Interviewer: An exposed stretch of helix carries greasy leucines, with acidic and basic side chains close by. How does an antibody cover that nonpolar surface without stripping water from charges it cannot pair? The target is single-stranded DNA-binding protein from Enterobacterales, and the binder is an antibody Fv.

Target sequence: MKTITGRITKTPKRIKTQTGKVMAVVTIQVETDKRTPYPLCVVGFDLLALELMLCQFGQRVSVTGSTGFHGGYQIKAAAIQHLV

Starting design: VH: DVQLQESGPSLVKPSQTLSLTCSVTGDSITGNFRSWIRKFPGNRLEYMGYVMTSEDAYYNPSLKSRISITRDTSKNQYYLDLNSVTTEDTATYYCANAGFRYWGQGTLVTVSA VL: DIVLTQSPATLSVTPGNSVSLSCRASQSIETSLHWYQQKSHESPRLLIKYTSFRASGIPSRFRGRGRGTRFRLSINSVETEDFGMYFCQQTQSLPFTFGGGTKLEIK

Folding the sequences together gives this model.
Amino acid sequence: MKTITGRITKTPKRIKTQTGKVMAVVTIQVETDKRTPYPLCVVGFDLLALELMLCQFGQRVSVTGSTGFHGGYQIKAAAIQHLV
Amino acid sequence: DVQLQESGPSLVKPSQTLSLTCSVTGDSITGNFRSWIRKFPGNRLEYMGYVMTSEDAYYNPSLKSRISITRDTSKNQYYLDLNSVTTEDTATYYCANAGFRYWGQGTLVTVSA
Amino acid sequence: DIVLTQSPATLSVTPGNSVSLSCRASQSIETSLHWYQQKSHESPRLLIKYTSFRASGIPSRFRGRGRGTRFRLSINSVETEDFGMYFCQQTQSLPFTFGGGTKLEIK
């Protein structure tokens, strides 16, 4: 589990799954201290998908999740918090 | 401030349709998942389902297609319809937002002949 | 459906003492567990989301932990306002499900 902070750069999209699960994705630009900021896809299921659908462009968020999902360019969210 | 309030009849006869309204103030229902939850006598809670759009709703399979959740964005309201009720549908009904941070006060609906 | 089993059913405590409430899931829900307090004639009040994050305005004496199938809610130095029902909820899979509750009462 890792916690990552970033700003929403692509608003949420609901994704149709073959199993019918509620799934959503957003893209954040990850905030780093001394590195170039980079994009990260945040994936959520069920309640997390519902919460991701509330995200707005430019909003600062803290995402906790697992980063090994689908080749390492995504984080499967386990929690999200909206920051100021 | 965000507030939710349930309204509707407190007494419904068996076989009728239970119809409730959730009125939302302080927040727009557009683009949000909106839920109904009920609490039976004996403290058992059941998640009934949600609505987001007319084409994006979820219903608990335990309700066997008796349930419909709809919304009216112009009134900032969403609705629960539960068909063919029995005494087993007697419960306190709550509406809640997607994050379950805000709940209505709850309305007790009794199903009795 | 994912079944949540709460224990004990009733927990008697003298104010000022600390308690711990248990919630067990029938399968792994990772950290997708919320905790609620419900007092008589009130709606549920969200205490903890995602196992360990306090909801806005919740006192720091409420703390959650767990992972997988076993979860606990701790209340340090119970206050008289804390008496009532406590429910856990899994939020990993639809339909979301709730535990049967733990009643916290004065000893």

Designer: Every structure and binding effect here is a computational prediction, with no experimental measurement behind it. HC and LC mark the binder's heavy and light chains, each numbered sequentially rather than by an antibody scheme.

At the start, HC F100 and LC H34, T91 and F96 surround target L47. HC F33 and Y50 rest on target L50, while LC Y50 and F53 reach the strand at target A79. Salt bridges join HC D56 to target R14 and LC E30 to target K76. Each mutant is compared with the parent, meaning the best design so far.

Interviewer: What happens with HC F33Y + HC F100G, in CDR-H1 and CDR-H3?

Designer: The pair is computed to be strongly unfavorable. In the parent, these phenylalanines cover target L50 and L47 respectively, but the mutant cannot be placed reliably. Glycine removes a ring and loosens the backbone, which could be costly, though the effects of the two substitutions cannot be separated.

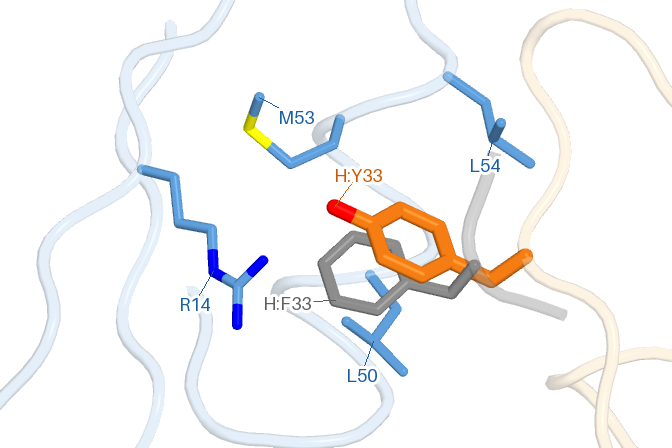
HC F33Y, with the old side chain gray, the new one orange, and target R14, L50, M53 and L54 blue. Only one of the repeated predictions is pictured each time, with dashes for its possible hydrogen bonds; the text goes by what most predictions agree on, which may be fewer bonds.

Interviewer: And LC Q92N, in CDR-L3?

Designer: It is computed to be neutral, so the parent stays. Glutamine only grazes target D46. With the shorter asparagine, the model shows a backbone hydrogen bond to target K21, and HC Y50 gains a hydrogen bond to target R14. Such bonds may do little more than replace those made with water.

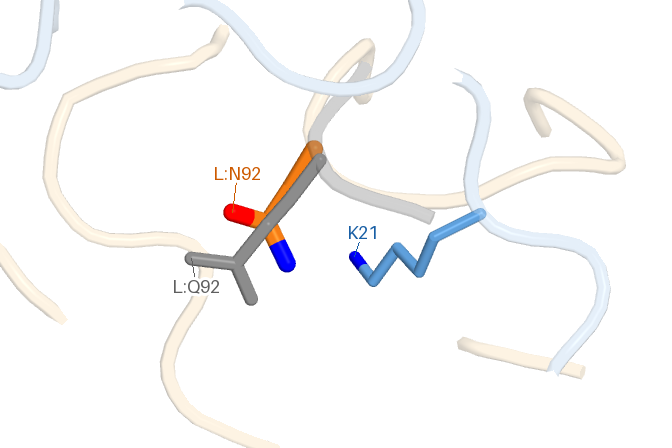
LC Q92N beside target K21.

Interviewer: What about its neighbor, LC S93D?

Designer: That substitution is computed to be unfavorable. Serine lies at the edge of contact with target D46, and the mutant has no dependable binding geometry. Repulsion between the new carboxylate and that aspartate is a reasonable inference.

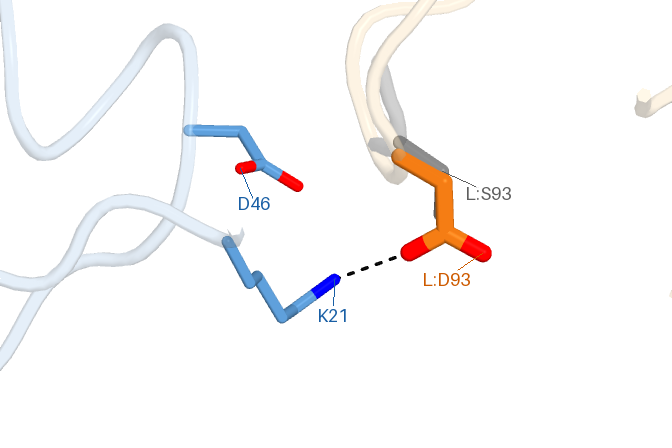
LC S93D with target K21 and D46.

Interviewer: How does HC F33Q fare?

Designer: It is computed to be unfavorable by a wide margin. The ring lying against target L50 gives way to a flexible, polar amide. The mutant's placement is uncertain, so lost nonpolar coverage is only a likely explanation.

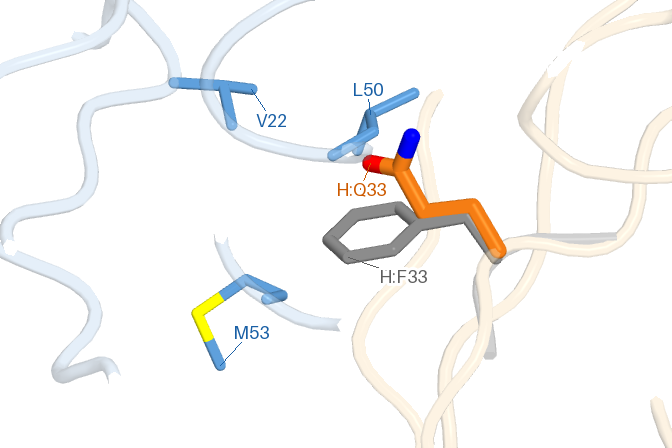
HC F33Q laid onto the earlier design's pose, with target V22, L50 and M53.

Interviewer: What does HC N32D do, one position earlier in CDR-H1?

Designer: It is computed to be favorable and enters the parent. Asparagine rests against target L54, whereas aspartate hardly reaches it, and HC F33 now contacts that leucine. LC L94 also meets target D46, while HC F100 loses target L47. The benefit may come from neighbors settling differently, since the new charge has no evident partner on the target.

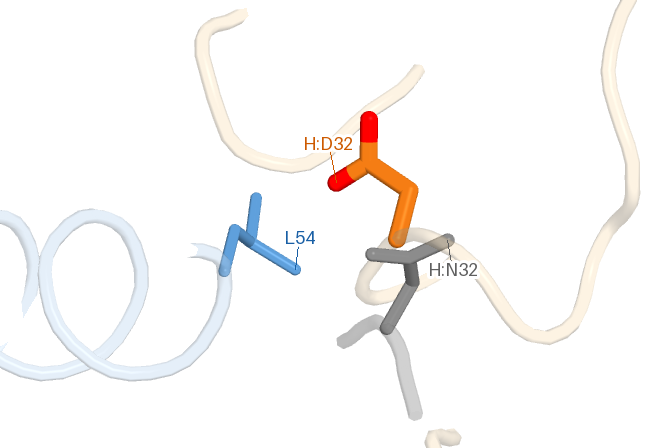
HC N32D near target L54.

Interviewer: And LC F53T, in CDR-L2?

Designer: The change is computed to be unfavorable. Phenylalanine lies against target A79, but threonine keeps no stable contact, and HC F33 also loses target L54. A short side chain probably cannot span the distance to the strand.

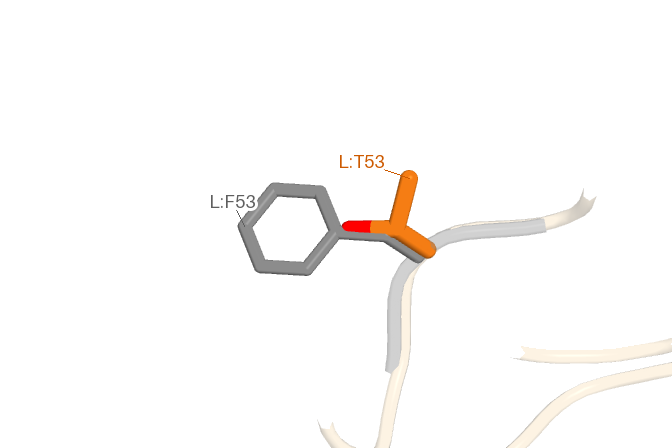
LC F53T, with the old binder laid onto the new pose.

Interviewer: What comes of HC A98V, in CDR-H3?

Designer: Valine is computed to be favorable and is carried forward with HC N32D. Alanine only skims target L47, L50 and L54, while valine settles against L50. HC F100 regains target L47, although LC L94 loses its packing against target D46. The extra methyl groups plausibly fill spare room beside the leucines without burying anything polar.

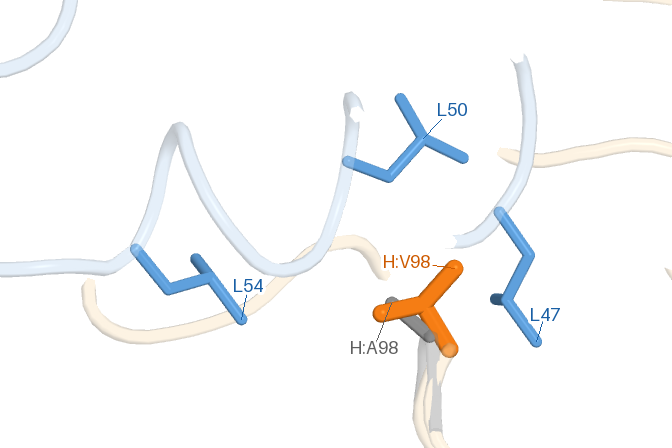
HC A98V among target L47, L50 and L54.

Interviewer: How about HC D32A + LC L94Y, in CDR-H1 and CDR-L3?

Designer: Together they are computed to be strongly unfavorable. Alanine, like aspartate, scarcely meets target L54, but HC F33 loses its hold there. At LC 94, a backbone hydrogen bond to target D46 gives way to tyrosine packing against that residue, and LC Y50 gains packing on target E51. Either a disturbed CDR-H1 or a bulky ring beside a carboxylate could be responsible.

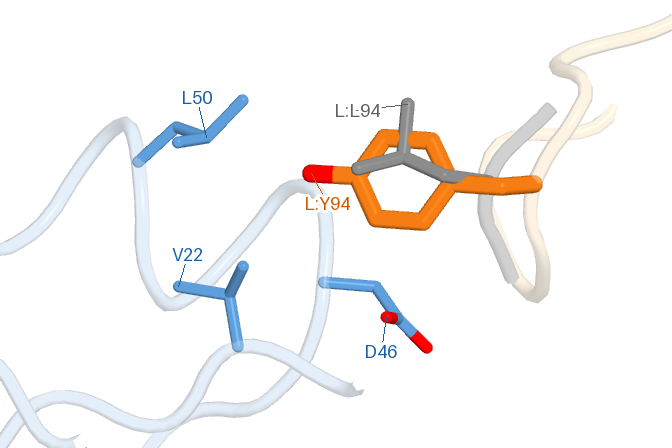
LC L94Y with target V22, D46 and L50.

Interviewer: What is the result for HC F33Y + LC Q92N?

Designer: This combination is computed to be favorable, and both substitutions join the parent. Tyrosine keeps phenylalanine's contacts with target L50, M53 and L54 and adds a hydrogen bond to target R14. LC 92 goes from brushing target K21 and D46 to a backbone hydrogen bond with K21, while LC L94 loses its bond to target D46.

A ring with a polar tip seems suited to the border of a greasy patch. Still, LC Q92N alone is neutral only in an earlier parent, and HC F33Y is not isolated, so the credit belongs to the pair.

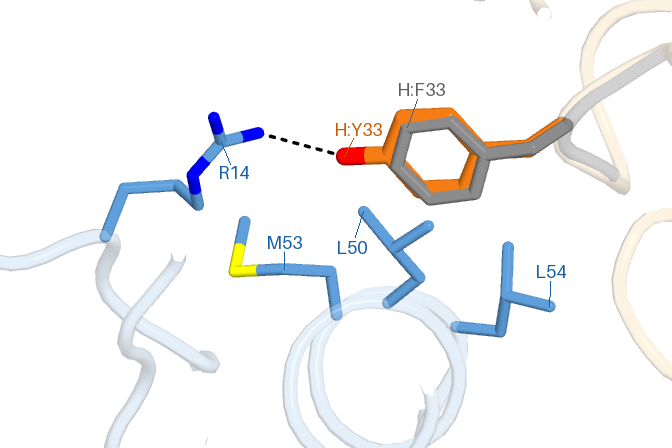
HC F33Y with target R14, L50, M53 and L54.

Interviewer: And LC F96N, in CDR-L3?

Designer: It is computed to be highly unfavorable. Phenylalanine spans target D46 and L47, whereas asparagine retains only L47. LC H34 loses that leucine, and LC N92 and S93 lose their hydrogen bonds to target K21. A new salt bridge from LC K49 to target E51 does not compensate. The ring appears to brace the surrounding interface.

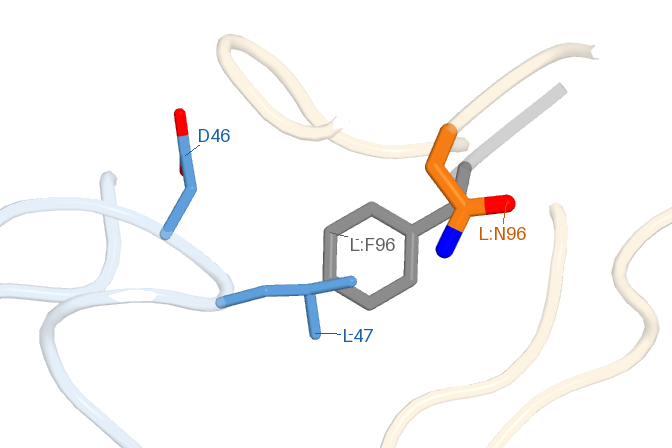
LC F96N beside target D46 and L47.

Interviewer: What about LC T91V, in the same loop?

Designer: The computed effect is negligible, and threonine stays. Both side chains contact target L47, and LC Y50 now touches it too. Their similar branched shapes may matter more here than the hydroxyl does.

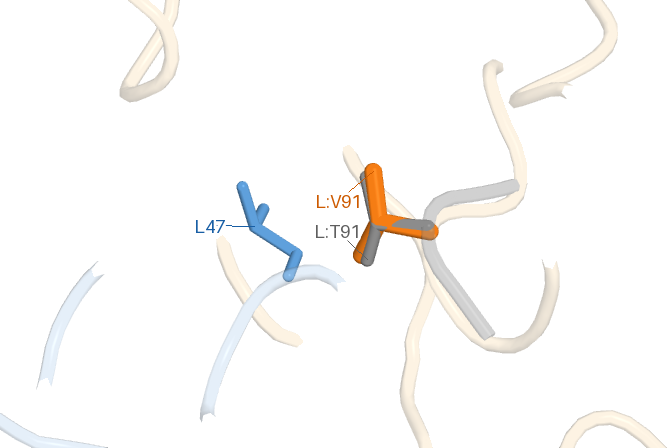
LC T91V beside target L47.

Interviewer: And HC A57I + LC T91V?

Designer: This mutant is computed to be level with the parent and is not kept. Neither residue at HC 57, in CDR-H2, engages the target consistently, and LC V91 again rests on target L47. HC Y50 gains a hydrogen bond to target R14, and LC Y50 adds packing against target L47 and E51. More contacts evidently need not mean better predicted binding.

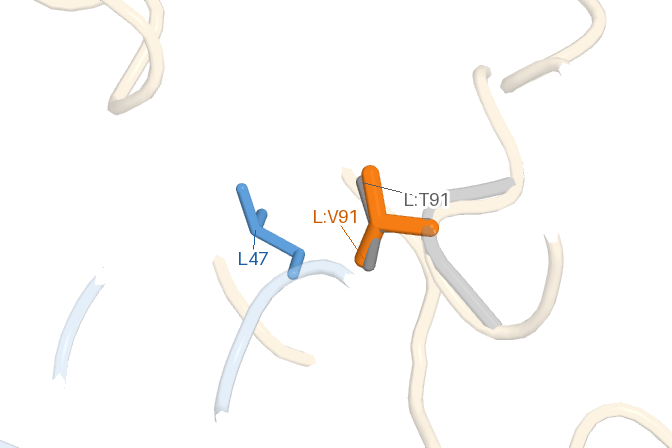
LC T91V from the paired mutant, with target L47.

Interviewer: What does HC G99L do in CDR-H3?

Designer: It is computed to be neutral, so glycine remains. Glycine is only marginally near target E51, while leucine reaches target L47, E51 and L54. However, HC F100 loses L47, which suggests that the loop trades one contact for others.

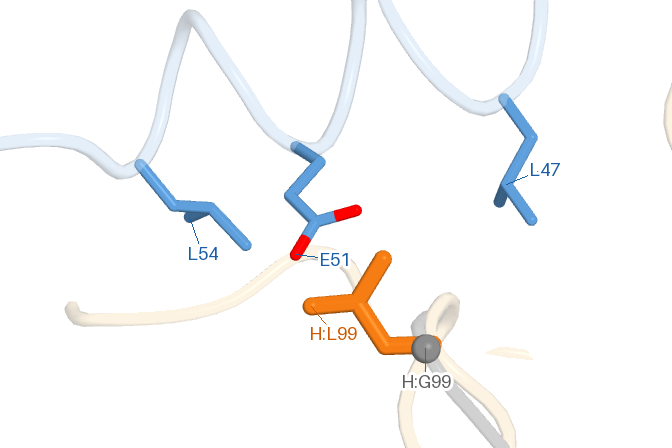
HC G99L with target L47, E51 and L54.

Interviewer: How does HC E55D fare, in CDR-H2?

Designer: No appreciable change is computed, and the parent stands. Neither acid has a lasting target contact, so shortening the side chain while keeping its charge probably alters little.

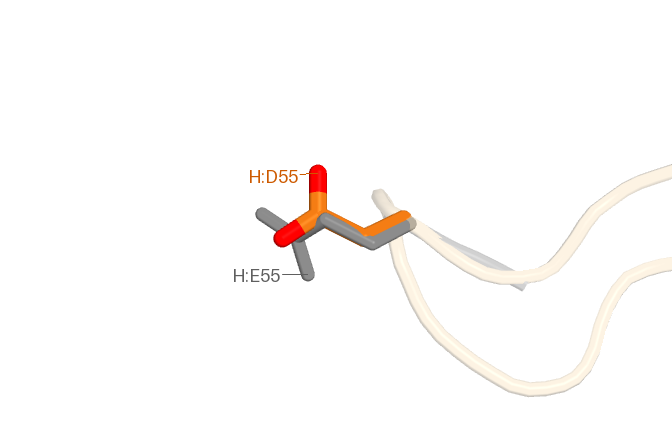
HC E55D, with no target residue close enough to draw.

Interviewer: And HC S54A next to it?

Designer: This too is computed to be neutral and is left behind. Serine and alanine both lack a stable target contact, so the hydroxyl seems to have no interface role to lose.

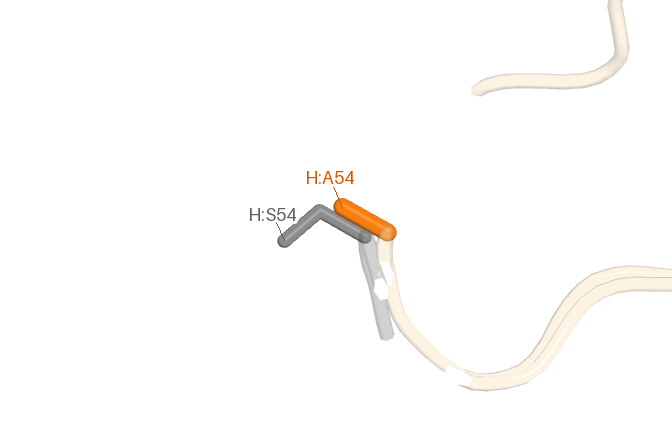
HC S54A, with no target residue within drawing range.

Interviewer: What happens with HC Y33K + HC F100L?

Designer: The two are computed to be severely unfavorable. Lysine keeps target L50 but gives up M53, L54 and the hydrogen bond to R14. Leucine fails to maintain the ring's contact with target L47. HC D32 picks up target L54, yet LC Y50 and S93 lose their hydrogen bonds to target E51 and K21, and LC F53 leaves target Q81. Lost aromatic surface and a positive charge near arginine could both contribute.

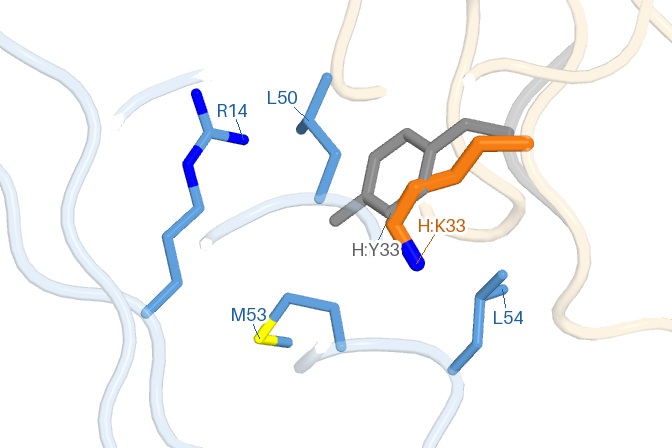
HC Y33K with target R14, L50, M53 and L54.

Interviewer: What about HC G31A + LC E30Q, in CDR-H1 and CDR-L1?

Designer: They are computed to be about even with the parent, which is retained. HC 31 remains at the fringe of target L54. Glutamine gives up the salt bridge to target K76, while LC Y50 gains target L47. That bridge may be worth little, as is common near water, or the other changes may offset its loss.

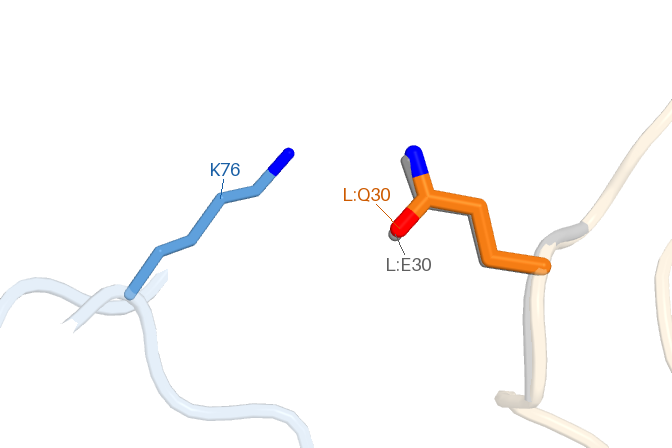
LC E30Q near target K76.

Interviewer: And LC L94K, in CDR-L3?

Designer: Lysine is computed to be strongly unfavorable. In this parent, leucine lies against target V22, whereas lysine only brushes V22 and D46 and forms no salt bridge. LC F53 also loses target Q81, and LC S93 its hydrogen bond to target K21. The likely cost is exchanging nonpolar packing for an unpaired charge.

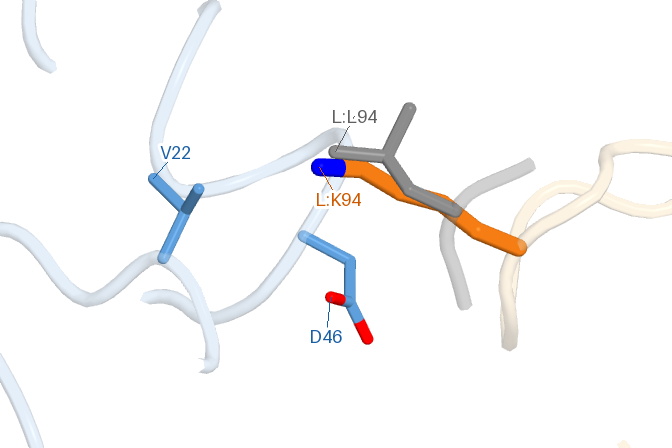
LC L94K with target V22 and D46.

Interviewer: Which design is best overall?

Designer: The one carrying HC N32D + HC F33Y + HC A98V + LC Q92N. It is computed to be far more favorable than the start, and its interface is predicted with confidence.

Final design: VH: DVQLQESGPSLVKPSQTLSLTCSVTGDSITGDYRSWIRKFPGNRLEYMGYVMTSEDAYYNPSLKSRISITRDTSKNQYYLDLNSVTTEDTATYYCANVGFRYWGQGTLVTVSA VL: DIVLTQSPATLSVTPGNSVSLSCRASQSIETSLHWYQQKSHESPRLLIKYTSFRASGIPSRFRGRGRGTRFRLSINSVETEDFGMYFCQQTNSLPFTFGGGTKLEIK

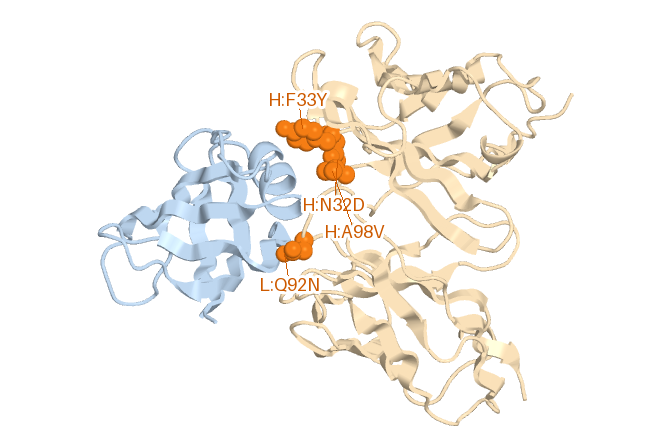
The whole final complex, with the target pale blue, the binder pale orange, and side chains that differ from the start as orange spheres.

Interviewer: So what does this target want from a binder?

Designer: The predictions favor nonpolar cover over its leucines. Target L50 takes a compact valine at HC 98 and rings at HC 33 and HC 50. Target L47 is enclosed by LC F96, HC F100, LC H34 and a small branched residue at LC 91. Single substitutions support rings at HC 33, LC 96 and, over the strand, LC 53, while the case for HC F100 rests on paired changes.

Around that core, they favor aspartate at HC 32, leucine at LC 94, and HC Y33 together with LC N92, bonding to target R14 and K21 respectively. The modelled rim also pairs HC D56 with target R14, LC S93 with target K21, and LC Y50 with target E51. The changes tried at HC 54, 55 and 57 offer no gain.

The predictions argue against replacing interface rings with small or polar nonaromatic side chains, putting an acid at LC 93 near target D46, or placing lysine at LC 94 merely because an opposite charge lies nearby.